The starting design is a 72-residue helical minibinder, modelled against a winged helix-turn-helix domain-containing protein from Nocardioides, or possibly one domain of it.

Target: MALTNGTRKRTPQTEFKPYIVALLQEVGGEQHVDDLFAELEARMEPILLPGDYETMPPQNEVRWRYNARWARKALVDDGLLMPPRRPGFWELTSEGRAIIVD

Starting design: SLSAAELKEILQSIFSKNPKKRFQAGKYFSKDYRAIKKAGSPEEQEEQKREYYKKILRFILTGKPDEEEEEQ

The binder's first helix lies along the target's Pro46–Leu48 loop. Its second runs from target Tyr19 across the helix bearing Glu39, Glu41 and Glu45, and its third meets target Glu45 and Pro46. All structures, and the effects of all edits, are inferred from computer predictions rather than measured.

Does predicted binding rise after S16K, where binder Ser16 has no stable contact with the target?

Result: No, it falls sharply. The model cannot place the variant reliably, and the contacts do not explain why.

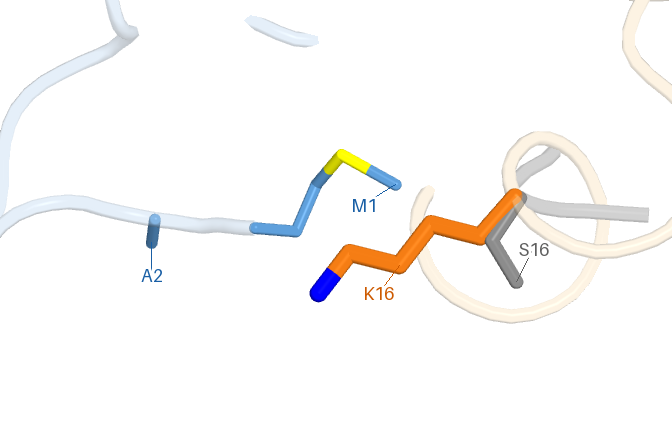
S16K overlaid on the earlier pose near target Met1 and Ala2, with the old side chain gray, the new one orange and the target blue. The close-ups each come from a single predicted structure, whose polar contacts are dashed; only those that persist from model to model count as bonds in the text.

Does G26A affect modelled binding, given that binder Gly26 only grazes target Ala42 and Arg43?

Result: It seems to: predicted binding weakens greatly. Ala26 presses against target Tyr19 and Arg43. The helix probably sits too close here to accommodate even a methyl group.

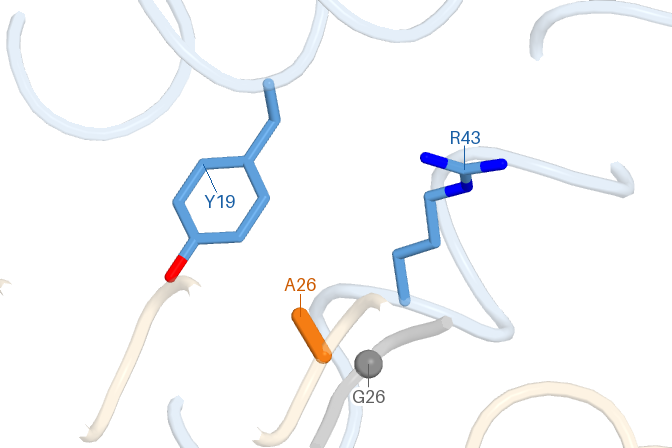
G26A with target Tyr19 and Arg43.

Is K38A+Y52L a predicted downgrade? Binder Lys38 has no lasting contact, and Tyr52 brushes target Ala42, Glu45 and Pro46.

Result: Yes, a large one, with no dependable pose. Tyr52 may support the interface from behind, but the two effects cannot be separated.

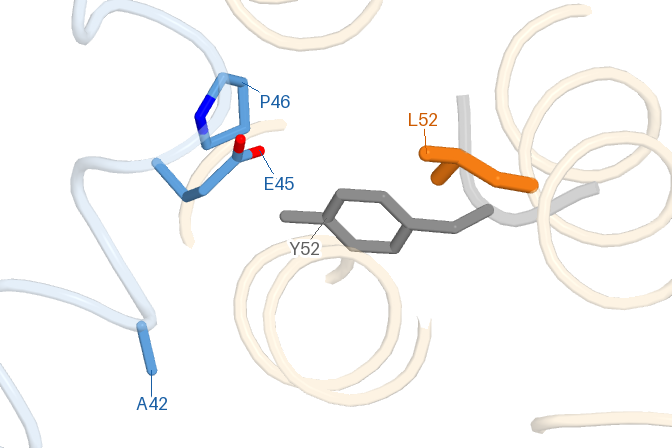
Y52L overlaid on the earlier pose, with target Ala42, Glu45 and Pro46.

Does computed binding rise after K27R+Y53W? Binder Lys27 rests on target Arg43, while Tyr53 lies against target Glu45 and hydrogen-bonds to it.

Result: No, it drops steeply, and the placement becomes uncertain. Both replacements are bulkier, and tryptophan lacks tyrosine's hydroxyl, so either could be responsible.

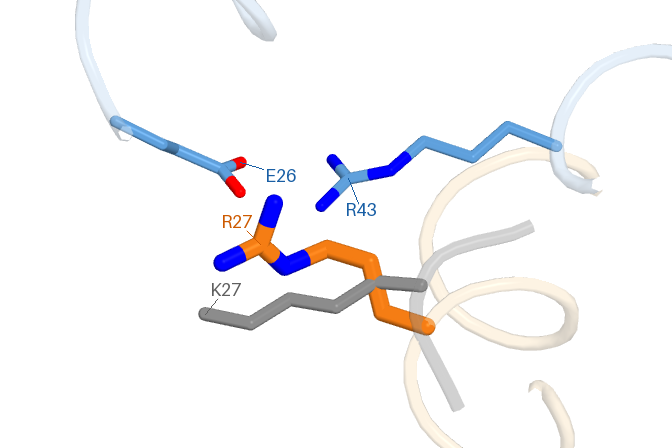
K27R overlaid on the earlier pose, with target Glu26 and Arg43.

Does G26S, at the glycine skimming target Ala42 and Arg43, affect predicted binding?

Result: It seems to: modelled binding is much weaker, and no convincing pose emerges. As with alanine, lack of room is the likely cause.

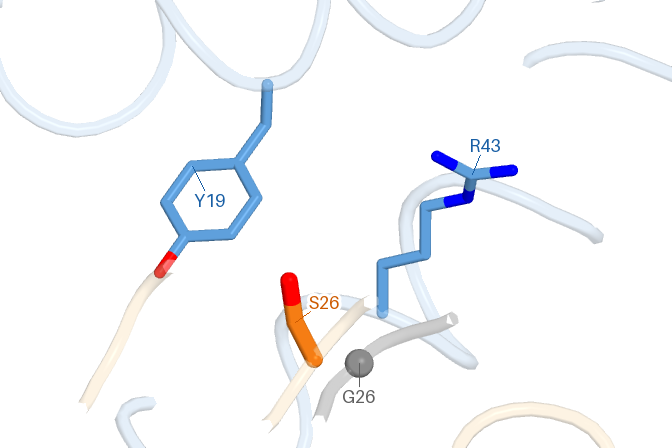
G26S with target Tyr19 and Arg43.

Should we expect F23L+I56M to be a downgrade? Binder Phe23 touches target Pro18, Tyr19, Val101 and Asp102, and Ile56 sits on target Pro46.

Result: No, a predicted upgrade, and both edits enter the working design. Leu23 nestles against target Tyr19, Ala22 and Val101, while Met56 keeps the proline contact. Smaller leucine or flexible methionine may fit these greasy surfaces better, though neither is tested alone.

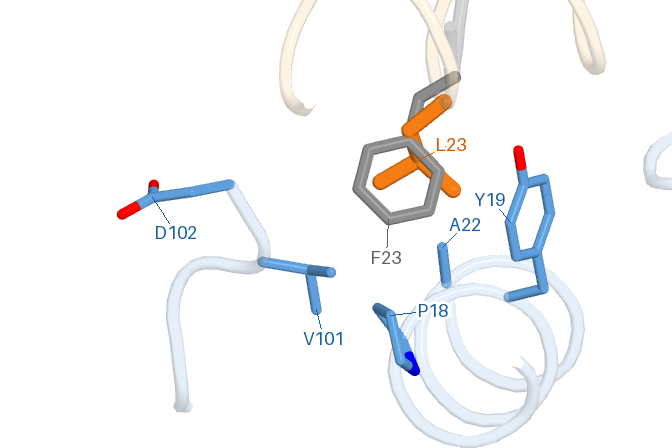
F23L with target Pro18, Tyr19, Ala22, Val101 and Asp102.

Does modelled binding rise after L23Y+R34A? Binder Leu23 contacts target Tyr19, Ala22 and Val101, and Arg34 forms a salt bridge with target Glu39.

Result: No, it falls. Tyr23 keeps target Tyr19 and Ala22 but loses Val101, the salt bridge disappears, and binder Lys27 leaves target Arg43. The added ring and the missing charge could both contribute.

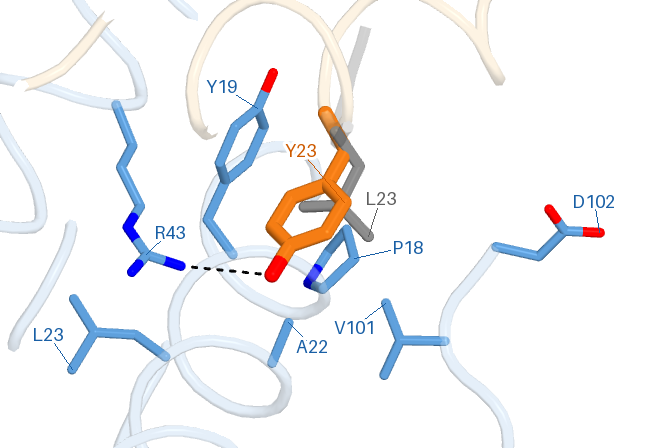
L23Y with target residues including Tyr19, Ala22 and Val101.

Does K8S+Q12L affect computed binding? Binder Lys8 pairs with target Glu45, hydrogen-bonds to the backbone of Glu45 and Leu48, and touches Pro46. Binder Gln12 hydrogen-bonds to target Pro46's backbone.

Result: It seems to: predicted binding weakens drastically, leaving no trustworthy pose. Serine is too short to reproduce lysine's contacts, and leucine's side chain cannot hydrogen-bond.

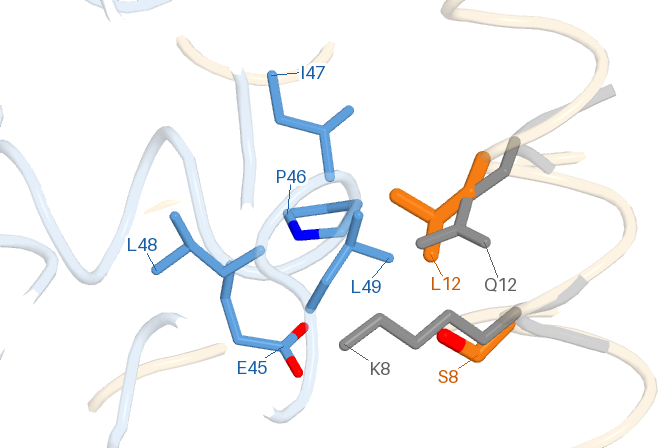
K8S+Q12L overlaid on the earlier pose, with target Glu45 through Leu49.

Is Q12L alone, replacing the glutamine bonded to target Pro46's backbone, a predicted downgrade?

Result: No, an upgrade in the model, and the working design keeps it. Leu12 settles on target Ile47 and Leu49, and binder Arg34 gains packing against target Ala38 and Glu39. Covering hydrophobic side chains apparently outweighs the hydrogen bond. This also implicates K8S in the previous round's loss.

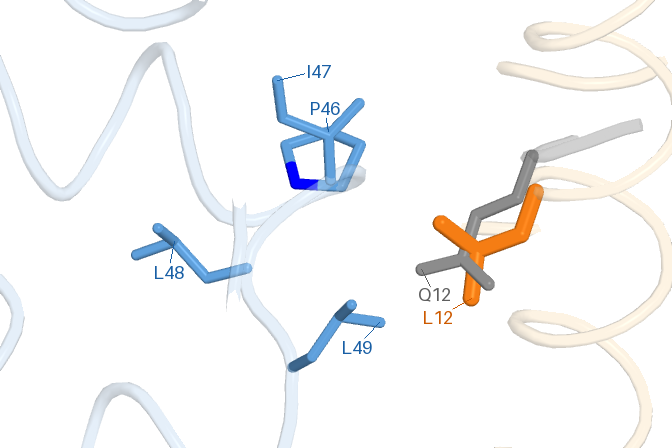
Q12L with target Pro46 through Leu49.

Does predicted binding rise after K8R+K37R? Binder Lys8 grips target Glu45, Pro46 and Leu48, and Lys37 forms a salt bridge with target Glu41.

Result: No, it declines. Arg8 preserves lysine's contacts, but Arg37 hardly reaches target Glu41, and binder Tyr33 loses that glutamate too. Despite new contacts from binder Phe15 and Arg22, disruption around Glu41 may dominate, although neither edit is isolated.

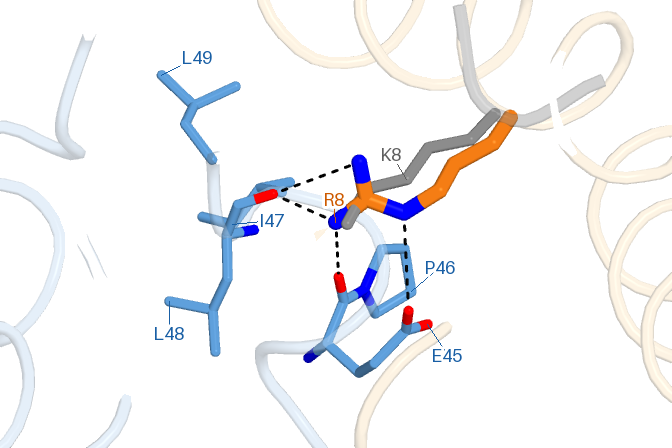
K8R with target Glu45 through Leu49.

Does K20L+R22A affect modelled binding? Binder Lys20 has no persistent partner, while Arg22 pairs with target Glu15 and leans on Ile47.

Result: It seems to: predicted binding improves, and both edits are carried forward. Leu20 touches target Asp102, binder Ala22 and Leu23 make backbone hydrogen bonds with target Tyr19, and binder Phe15 gains target Ile47. Shedding long side chains may let the helix settle, offsetting the lost salt bridge and Leu23's lost contact with target Ala22.

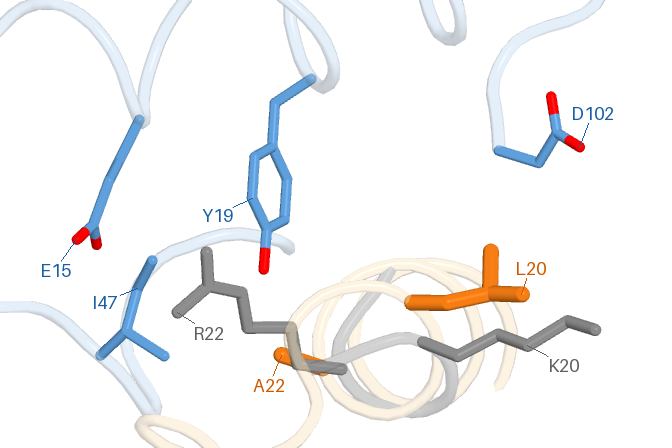
K20L+R22A with target Glu15, Tyr19, Ile47 and Asp102.

Would L23K be a predicted downgrade, given that binder Leu23 rests on target Tyr19 and hydrogen-bonds to it through the backbone?

Result: Yes, a severe one. The binder shifts, Lys23 merely brushes target Ser94 and Glu95, and contacts with target Pro46, Ile47 and Asp102 are lost. A charge probably suits this hydrophobic patch poorly.

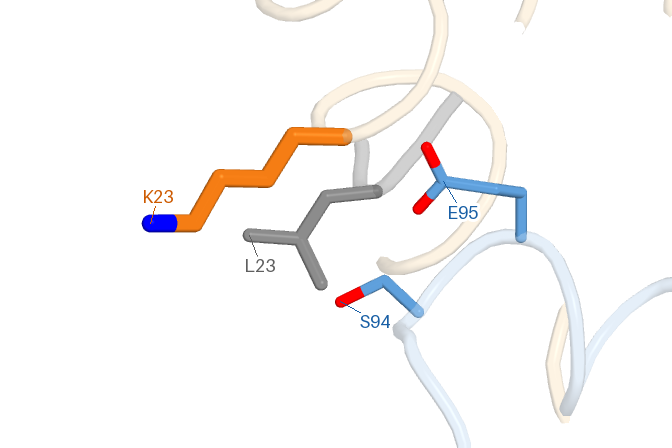
L23K with target Ser94 and Glu95, the old binder overlaid on the new pose.

Does computed binding rise after L23M+Y52R? Binder Leu23 lies on target Tyr19, and Tyr52 lightly touches target Ala42, Glu45 and Pro46.

Result: No, it falls a long way. The pose moves, Arg52 meets target Pro46, and Met23 finds no stable partner. Binder Ala22, Lys27 and Arg34 also lose contacts. Leucine's branched shape, tyrosine's ring or both may matter.

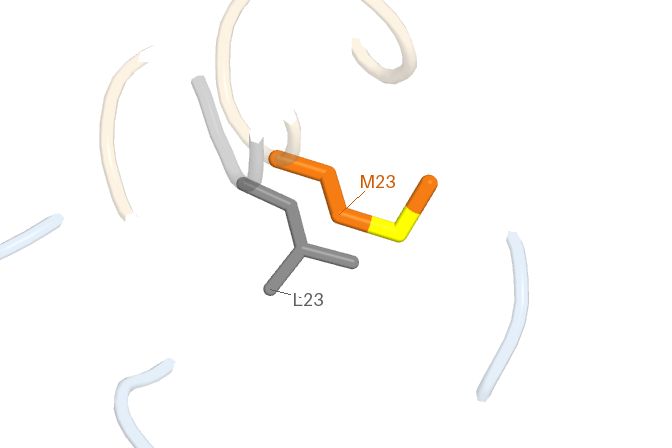
L23M, with the old binder overlaid on the new pose and no target residue close enough to draw.

Does S16K+P65L affect predicted binding, when neither binder Ser16 nor loop residue Pro65 consistently touches the target?

Result: It seems to: modelled binding weakens greatly, and the pose is unresolved. S16K did the same alone earlier, so it may suffice here.

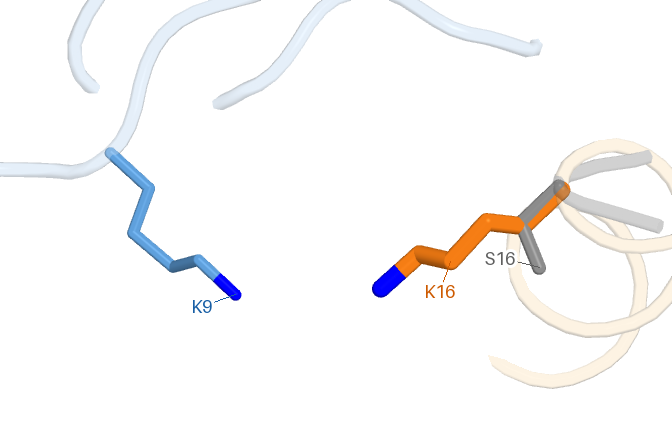
S16K overlaid on the earlier pose, with target Lys9.

Is A5E a predicted downgrade, with binder Ala5 holding no regular target contact?

Result: No, essentially a lateral move in the model, and it is not kept. Glu5 also stays unengaged, probably facing solvent.

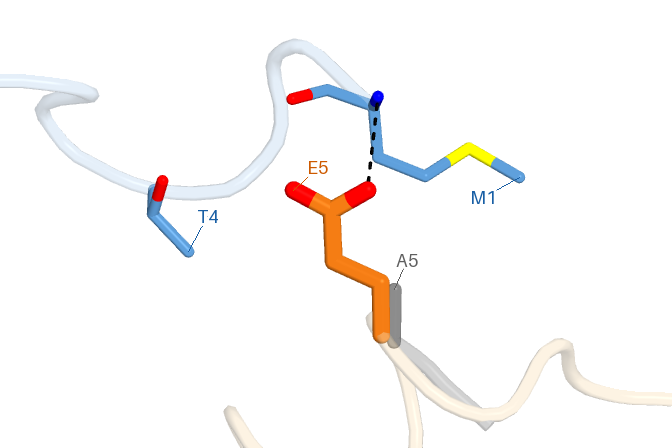
A5E with target Met1 and Thr4.

Does modelled binding rise after A5E+G26S? Binder Ala5 is unengaged, and Gly26 just skirts target Ala42 and Arg43.

Result: No, it falls. Ser26 presses on target Tyr19 and Arg43, while binder Ala22 and Lys27 lose their respective contacts with those residues. Since A5E alone changes little, crowding by serine is the likely cause.

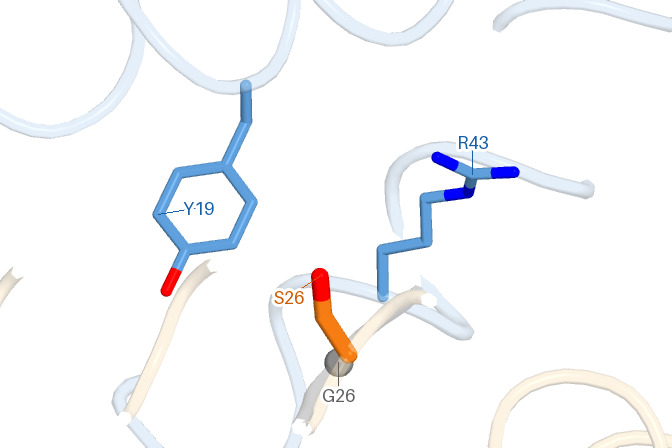
G26S with target Tyr19 and Arg43.

The best design overall carries Q12L+K20L+R22A+F23L+I56M. It is predicted to bind far better than the start, with a confidently modelled interface.

Final design: SLSAAELKEILLSIFSKNPLKALQAGKYFSKDYRAIKKAGSPEEQEEQKREYYKKMLRFILTGKPDEEEEEQ

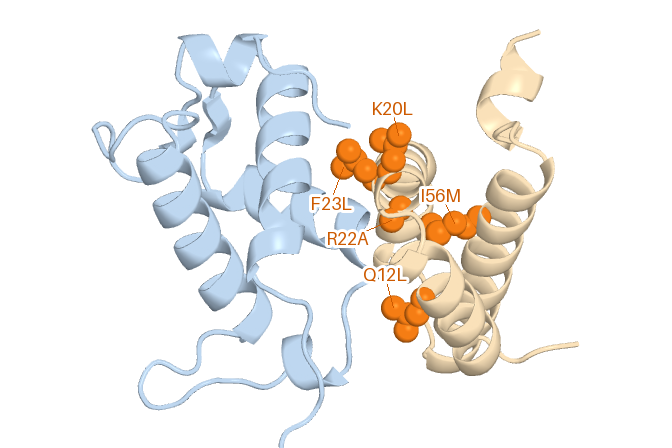
The final complex, with the target pale blue, the binder pale orange and the changed side chains as orange spheres.

What does this target want? The predictions favor hydrophobic side chains over its loop: binder Leu12 on target Ile47 and Leu49, Phe15 on Pro46 and Ile47, and Met56 on Pro46. Near target Tyr19 they favor binder Leu23 and tiny Gly26, with the pairing of Leu20 and Ala22.

Along the target's acidic face, they favor keeping positive charges and hydrogen-bond donors: binder Lys8 and Tyr53 at target Glu45, Tyr33 and Lys37 at Glu41, Ser30 and Arg34 at Glu39, and Lys27 at Glu26. Support is clearest for Lys8, as the others are changed only in pairs or not at all.

The predictions argue against enlarging binder Gly26, shortening Lys8, or placing lysine at 16 or 23. Replacing Tyr52 or swapping interface lysines for arginine also looks risky, on evidence from paired edits only.